Side-chain swaps in a minibinder against a Desulfoluna DUF429 protein

The target is a DUF429 domain-containing protein from Desulfoluna, possibly a single domain of it. Its site combines helical surface with an exposed strand and neighboring loops. All structures and binding effects described here come from computation and await experimental testing.

Target sequence: MARFVGIDVQVKRPCCYAVSDEDGVIVGSGWFRDVLSFRDELERRFAGHALHVGIDACRVPLTTSRPWYWDRSKGRWRPKTHRDKGYGRHCEVVISALGLARPQWTPTLDAAPEWMKIGFSLFKSLDEIAVTHEAFPSAIYTLLHGNTDIRLTLDFSQFAPGPKDMLDACLLAASVRRFASGHGAEVGGGDGLGTIILPGPVPENSMPELFRWPGK

Starting binder: MSLLEKARQFAEHFYKRVSSKSGSSSLKLILESGDGTATLTFEKSDDDDDDDDGSAFLRADVELVSKDGDVSRFEILVTPDGSTIRRLR

The two are predicted to dock like this:
Amino acid sequence: MARFVGIDVQVKRPCCYAVSDEDGVIVGSGWFRDVLSFRDELERRFAGHALHVGIDACRVPLTTSRPWYWDRSKGRWRPKTHRDKGYGRHCEVVISALGLARPQWTPTLDAAPEWMKIGFSLFKSLDEIAVTHEAFPSAIYTLLHGNTDIRLTLDFSQFAPGPKDMLDACLLAASVRRFASGHGAEVGGGDGLGTIILPGPVPENSMPELFRWPGK
Amino acid sequence: MSLLEKARQFAEHFYKRVSSKSGSSSLKLILESGDGTATLTFEKSDDDDDDDDGSAFLRADVELVSKDGDVSRFEILVTPDGSTIRRLR
Repeated sequence: MARFVGIDVQVKRPCCYAVSDEDGVIVGSGWFRDVLSFRDELERRFAGHALHVGIDACRVPLTTSRPWYWDRSKGRWRPKTHRDKGYGRHCEVVISALGLARPQWTPTLDAAPEWMKIGFSLFKSLDEIAVTHEAFPSAIYTLLHGNTDIRLTLDFSQFAPGPKDMLDACLLAASVRRFASGHGAEVGGGDGLGTIILPGPVPENSMPELFRWPGK
Repeated sequence: MSLLEKARQFAEHFYKRVSSKSGSSSLKLILESGDGTATLTFEKSDDDDDDDDGSAFLRADVELVSKDGDVSRFEILVTPDGSTIRRLR
């Protein structure tokens, strides 16, 4: 039996999470400050379940400057120039070029803000017990608005109290559930720095070069 | 908790997420319970007020379909002062 977890990463407040079952029923939620304690709690509470976790955070920092930039006017990749800061991952470029969201471009570890470091730690720790995915609520919102065939189901019949501060976490859990059932998309990853999942299709055929990271 | 009250909670949360952004934002969701289905369409507009101003609001159209097929419609309006629900049918 599978469980789908959404995690909303925050700095000033504890991170929050929501858990759905295979039918989209919300079966848990909560807050955490400590990544390792949360990992141990998840493993204990959902022992015997396959865990799929969607995290609103960057998976890994850059180790070197980003070498390729998407030229929207020409529909092709260009090399980095002196004007370019060199932040960002292939998955983030795809999200931005599709107009789905404006990413906070991932830097090297030394330049990463605290919320990104929490995310790097979450991915590292949760990869030990779950299939982890990076997700992006703003991109999900845009995709849902643009595609009425995509439905994210949230069933609260079993859950009290309500998750009033956890909407993004709930939506992330539902998105991971939909992706895991084969009804989503996964973008980026050509640079080896991870992908972002989405709960519905993207127009890959109209911009195939965007989805192919330039070769060595 | 009723589906309508869950819809209000989602509307208030979405408002918090988008209230500081310029321009329009929107979201469509399906909420389900054992007793029915709520289809929510959220729309935040800064709209065509050229000089106003930052009085953003969020409007959510809610269609509730009961298990028996009965349809009810509501508007949820969210402002900085809170939210209100009005029955449309």

The binder has 89 residues, so every higher residue number below belongs to the target. Initially, its first helix faces target Tyr141, Phe156 and Lys164 to Asp168, while its first strand runs beside target Arg151 to Leu154. Each mutant is compared with the parent sequence, the best design so far, and its swaps are carried forward only if it replaces that parent.

(1) Arg17Leu/Leu27Ile/Leu29Ile alters a helix residue salt-bridged to target Asp168 and two strand residues touching Leu144 and Leu152. The mutant is predicted to be affinity-lowering. It cannot be placed reliably on the target. Losing the charge pair is a plausible cause, though the isoleucines may also contribute.

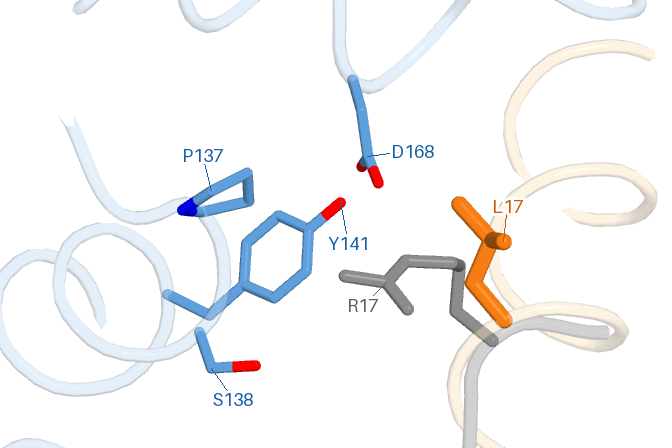
Arg17Leu overlaid on the parent's pose near target Ser138, Tyr141 and Asp168, with the old side chain gray, the new orange and target residues blue. In every panel, a dashed line is a polar contact in that particular model; the discussion ignores those that don't recur across predictions.

(2) Lys21Gln/Ser26Asp changes two loop residues: Lys21 has no stable contact, and Ser26 grazes target His145. The predicted effect on affinity is detrimental. No dependable pose emerges, so contacts cannot explain the loss.

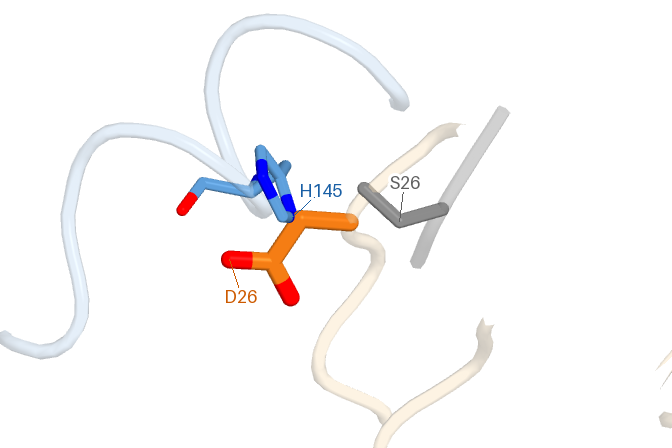
Ser26Asp overlaid on the parent's pose beside target His145.

(3) His13Trp/Ser33Arg replaces a helix histidine resting on target Leu167 and a strand serine skimming Asp155. This mutant is expected to be the weaker binder. Its placement is uncertain; tryptophan may be too bulky here, but neither swap is tested alone.

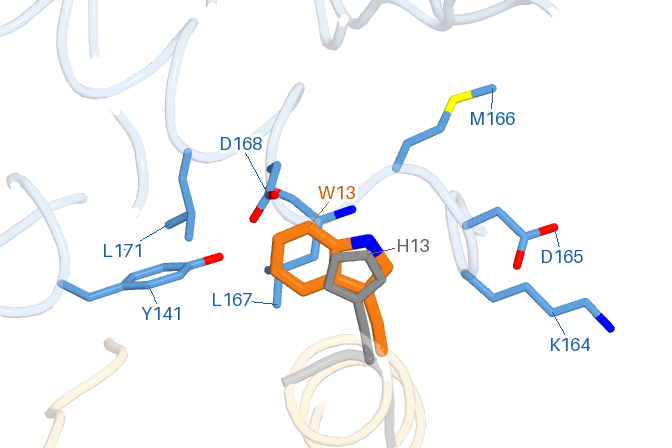
His13Trp overlaid on the parent's pose near target Tyr141, Leu167 and Asp168.

(4) Lys6Met/Lys16Asn/Ser26His/Ile30Gly removes side chains touching target Phe156 (Lys6), Arg151 (Ile30) and, lightly, His145 (Ser26); Lys16 has no lasting partner. Predicted affinity stays near baseline, and the parent is retained. The pose is unreliable, so this says little about any single position.

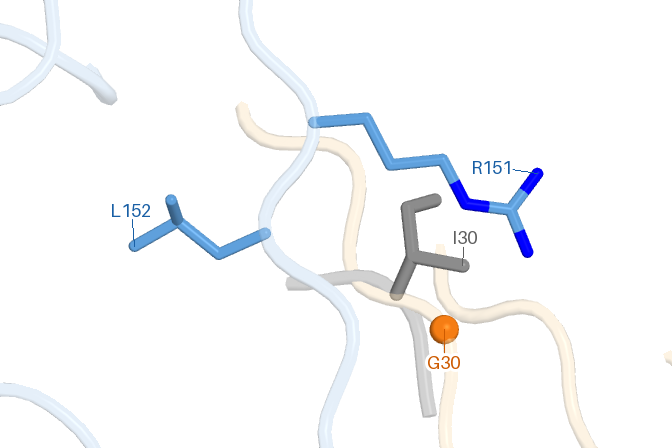
Ile30Gly beside target Arg151 and Leu152.

(5) Lys6Arg/Phe10Ala/Ser66Asp/Phe74Tyr changes two helix residues that meet target Phe156, with Phe10 also reaching Leu167, and two on later strands without steady contacts. The binder is predicted to bind more loosely. No convincing pose forms, and the lost Phe10 ring is the natural suspect.

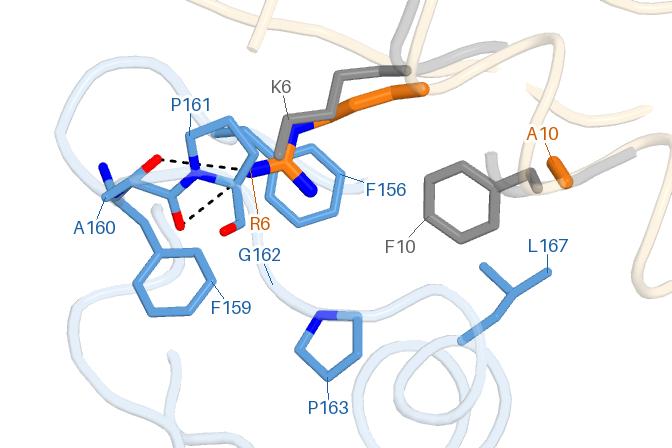
Lys6Arg and Phe10Ala near target Phe156, Pro161 and Leu167.

(6) Phe10Ala alone removes the ring lying against target Phe156 and Leu167. The computed binding verdict is unfavorable. Again the binder has no settled position. This swap suffices for a loss, probably because alanine cannot fill the space between these hydrophobic residues.

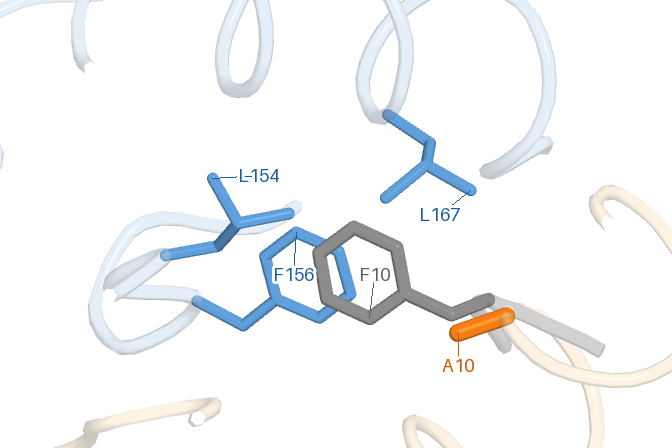
Phe10Ala facing target Leu154, Phe156 and Leu167.

(7) Lys6Tyr/Ser26Asn/Leu31Ile/Glu32Lys alters residues touching target Phe156, His145 (faintly), Leu154 and Thr153, respectively; Glu32 also bonds to the Leu154 backbone. The mutant is predicted to be affinity-enhancing and becomes the parent sequence. Tyr6 meets Pro161, Asn26 meets Thr148, and Ile31 meets Phe156. Lys32 extends the backbone pairing to Phe156 and forms a salt bridge with Asp155. Replacing an acid near that aspartate with a base plausibly helps, although the credit cannot be divided.

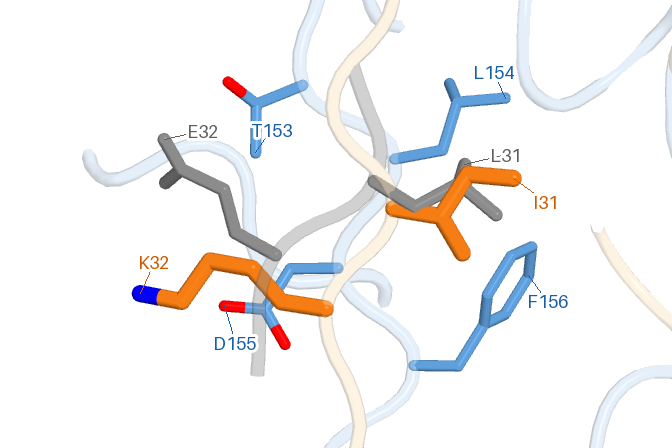
Glu32Lys and Leu31Ile along target Thr153 to Phe156.

(8) Leu29Trp/Lys44Glu replaces a strand leucine nestled against target Leu152 and Leu154, and a second-strand lysine brushing His145. The expected effect on affinity is detrimental. Trp29 reaches Leu144, Leu154 and Leu171 but leaves Leu152, Glu44 holds no contact, and binder Lys28 loses Arg151. The large ring may disturb the paired strands.

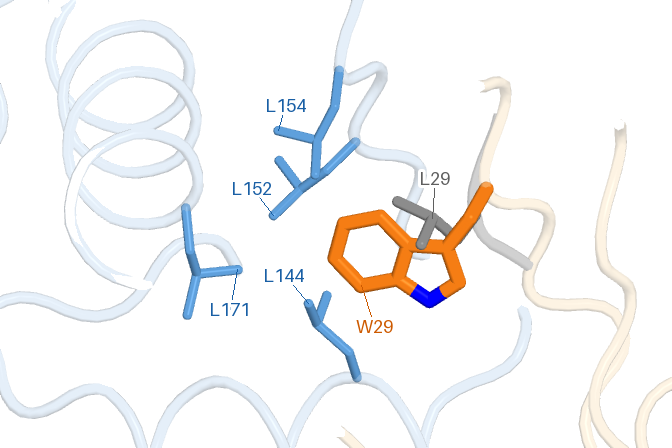
Leu29Trp among target Leu144, Leu152, Leu154 and Leu171.

(9) Ser19Pro changes a loop residue with no consistent target partner. The mutant is modelled as the stronger binder and is carried forward. Pro19 only grazes Thr142, while binder Met1 and Tyr6 gain contact with Pro163. Proline restricts backbone motion, so it may help by steadying the loop after the helix.

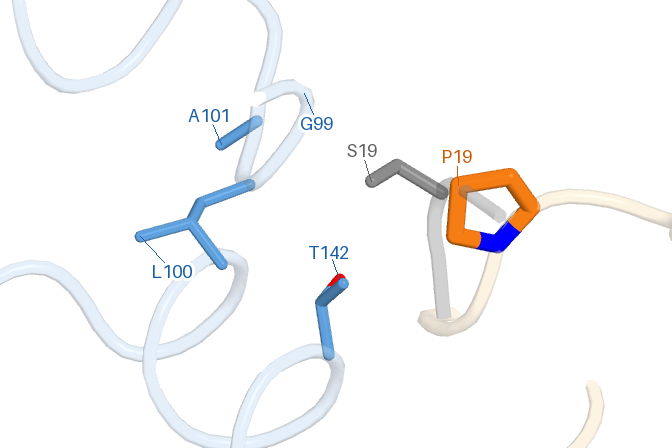
Ser19Pro near target Leu100, Ala101 and Thr142.

(10) Val18Asp/Ile31Phe/Lys44His alters a loop valine lying on target Tyr141 and His145, a strand isoleucine on Phe156, and the lysine at the edge of His145. Predicted affinity falls far below baseline. Asp18 and His44 make no stable contacts, Phe31 shifts to Leu154, and neighboring strand contacts disappear. A charge probably suits valine's aromatic surroundings poorly, though Phe31 may also crowd the strand.

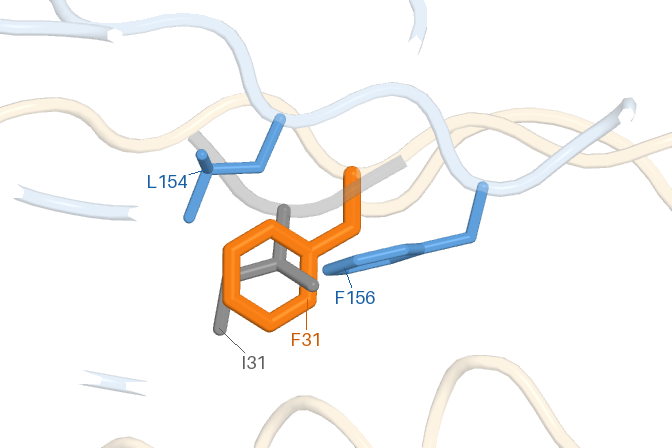
Ile31Phe beside target Leu154 and Phe156.

(11) Ile30Gly strips a strand side chain touching target Thr153, at a position whose backbone bonds to Leu152 and Leu154. The binder is expected to bind more loosely. The backbone bonds survive, but the Thr153 contact goes, and binder Tyr6 loses Phe156 and Pro163. Glycine's flexibility probably weakens the strand, a cost not apparent in the poorly placed fourth mutant.

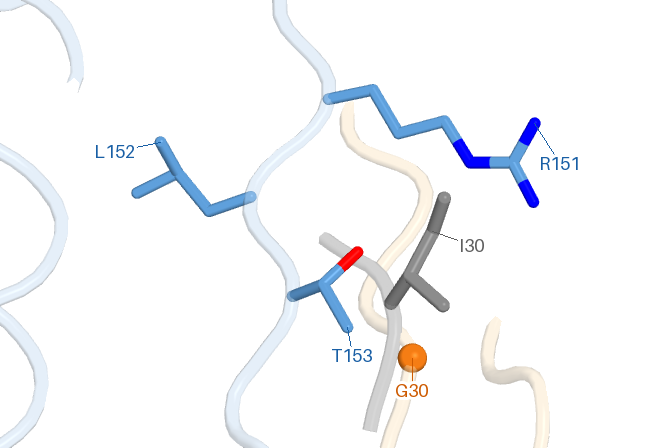
Ile30Gly opposite target Arg151, Leu152 and Thr153.

(12) Gln9Tyr replaces a helix residue hydrogen-bonded to the backbone of target Lys164. The predicted verdict is unfavorable. Tyr9 keeps that bond and leans on Lys164 and Leu167, but binder Met1 and Tyr6 lose Pro163, and Phe10 loses Tyr141. The ring may gain local contact by displacing the helix.

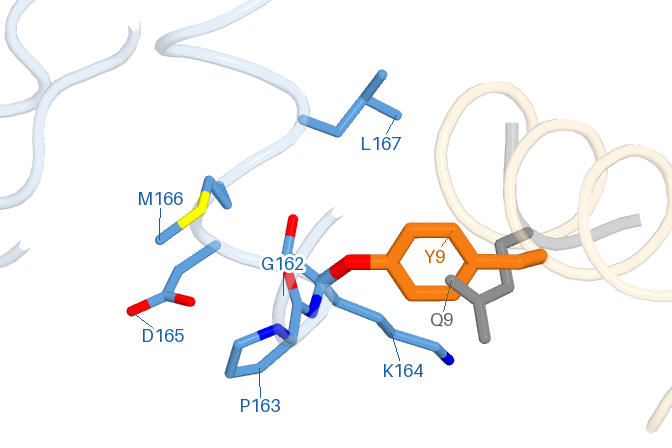
Gln9Tyr near target Pro163, Lys164 and Leu167.

(13) Gln9Glu/Lys44Trp changes the same Lys164-bonded glutamine and the lysine that skims target His145. The mutant is predicted to be strongly affinity-lowering. Glu9 touches Lys164 with neither the hydrogen bond nor a salt bridge. Trp44 lies against His145 and bonds to it, while binder Tyr6 trades Phe156 and Pro163 for Pro161. Either swap could be unseating the helix.

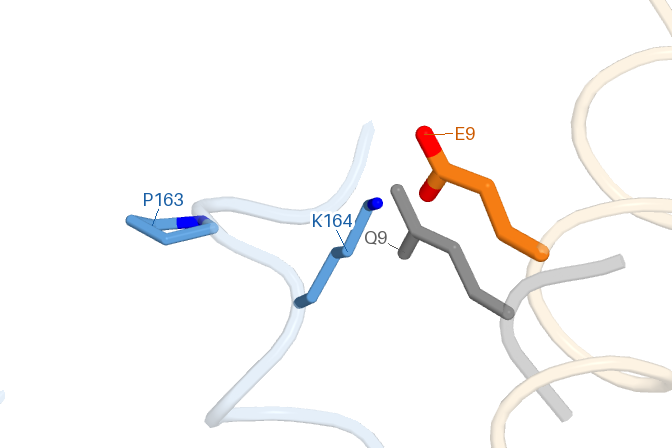
Gln9Glu beside target Pro163 and Lys164.

(14) Phe14Ser removes a helix ring resting on target Tyr141 and His145. The computed effect on affinity is detrimental. Ser14 still touches Tyr141 and hydrogen-bonds to His145, but binder His13 loses Leu167. A small polar group probably cannot replace the hydrophobic bulk.

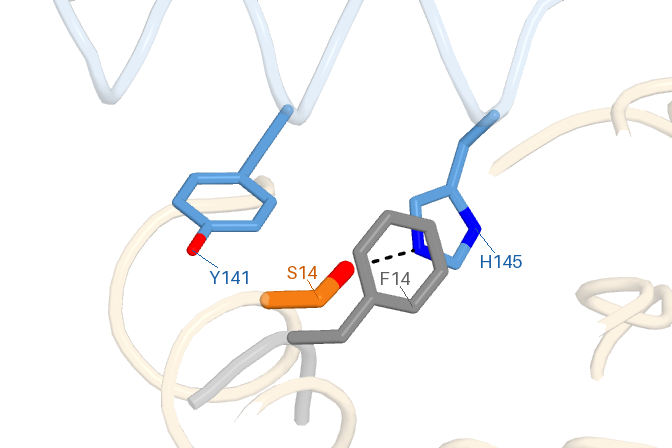
Phe14Ser facing target Tyr141 and His145.

(15) Phe14Leu/Lys16Glu/Ser25Val changes that same ring, a helix lysine without a steady partner, and a loop serine hydrogen-bonded to target His145. This mutant is predicted to be the stronger binder and becomes the parent sequence. Leu14 spans Tyr141 and Leu167, Glu16 has no stable contact, and Val25 lightly touches Leu144 and His145. Binder Pro19 settles against Thr142 and His145. Position 14 thus appears to need hydrophobicity rather than a ring, though no swap is isolated.

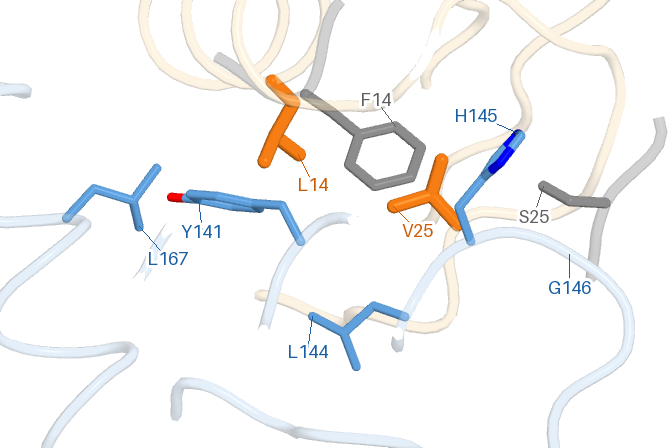
Phe14Leu and Ser25Val near target Tyr141, Leu144, His145 and Leu167.

(16) Ile30Thr/Ile31Leu alters adjacent strand residues. In this parent, Ile30 touches target Thr153 and Asp155 and pairs with the Leu154 and Phe156 backbone, while Ile31 meets Phe156 and Pro161. Predicted affinity rises above baseline, and both swaps are kept. Thr30 pairs with Leu152 and Leu154 and touches Thr153, and the restored Leu31 contacts Leu154 and Phe156. Binder Leu3 gains Phe156, and Phe10 gains Met166. The strands may align better, with threonine retaining the branched shape that strands favor.

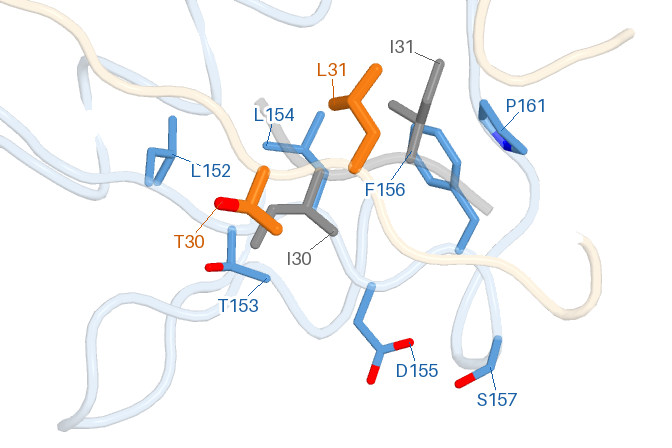
Ile30Thr and Ile31Leu along target Leu152 to Phe156.

(17) Tyr6Lys/Asn26Ser restores two starting residues, replacing a tyrosine on target Phe156 and Pro161 and an asparagine against Leu144 and Asp149. The binder is expected to bind more loosely. Lys6 touches Phe156 and Pro163. Ser26 keeps the hydrogen bonds to the Leu144, Gly146 and Ile150 backbone but loses asparagine's packing, and binder Leu3 and Phe10 give up their latest contacts. Poorer packing at either position could be responsible.

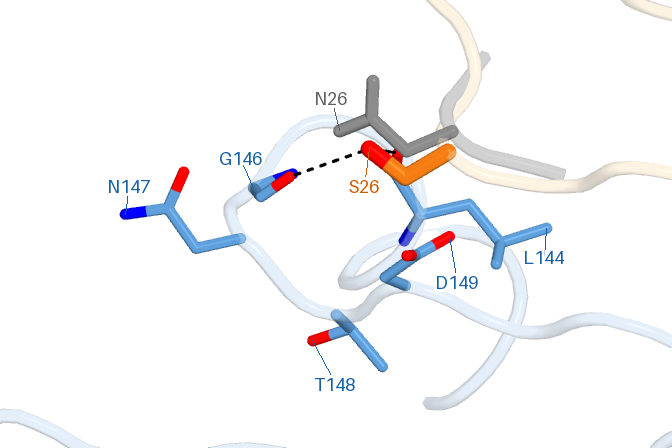
Asn26Ser near target Leu144, Gly146 and Asp149.

The best design overall is the sixteenth mutant, which is predicted to bind far better than the start and has a confidently modelled interface. Its net changes are Lys6Tyr/Phe14Leu/Lys16Glu/Ser19Pro/Ser25Val/Ser26Asn/Ile30Thr/Glu32Lys.

Final binder: MSLLEYARQFAEHLYERVPSKSGSVNLKLTLKSGDGTATLTFEKSDDDDDDDDGSAFLRADVELVSKDGDVSRFEILVTPDGSTIRRLR

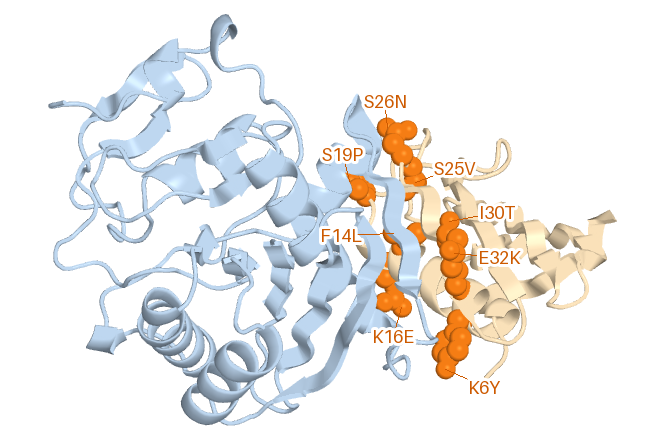
The final complex, with the target pale blue, the binder pale orange and side chains that differ from the start as orange spheres.

The predictions favor a binder that pairs a strand with target Ile150 to Phe156 and lays a helix across Tyr141, Phe156 and Leu167. On the helix, they favor a large hydrophobic residue at position 10, leucine at 14 and, less certainly, tyrosine at 6. Polar residues complete this face: Gln9 touches target Lys164, Glu12 and Glu16 form salt bridges with it in the final model, and His13 and Arg17 engage Asp168. In the loop, the preference is for nonpolar Val18 and rigid Pro19 near target His145, with Asn26 against Leu144. On the strand, it is for leucines at 27, 29 and 31, threonine at 30 and lysine at 32, although these are judged only in combination.

Single swaps argue against shrinking position 10 to alanine or 14 to serine, and against glycine at 30 or tyrosine at 9. Combined swaps more tentatively discourage acids at 9 and 18, losing Arg17, bulkier rings at 13, 29 and 31, and replacing Lys44. Extra contacts at one position are not enough to raise predicted affinity when the helix or strand loses its fit elsewhere.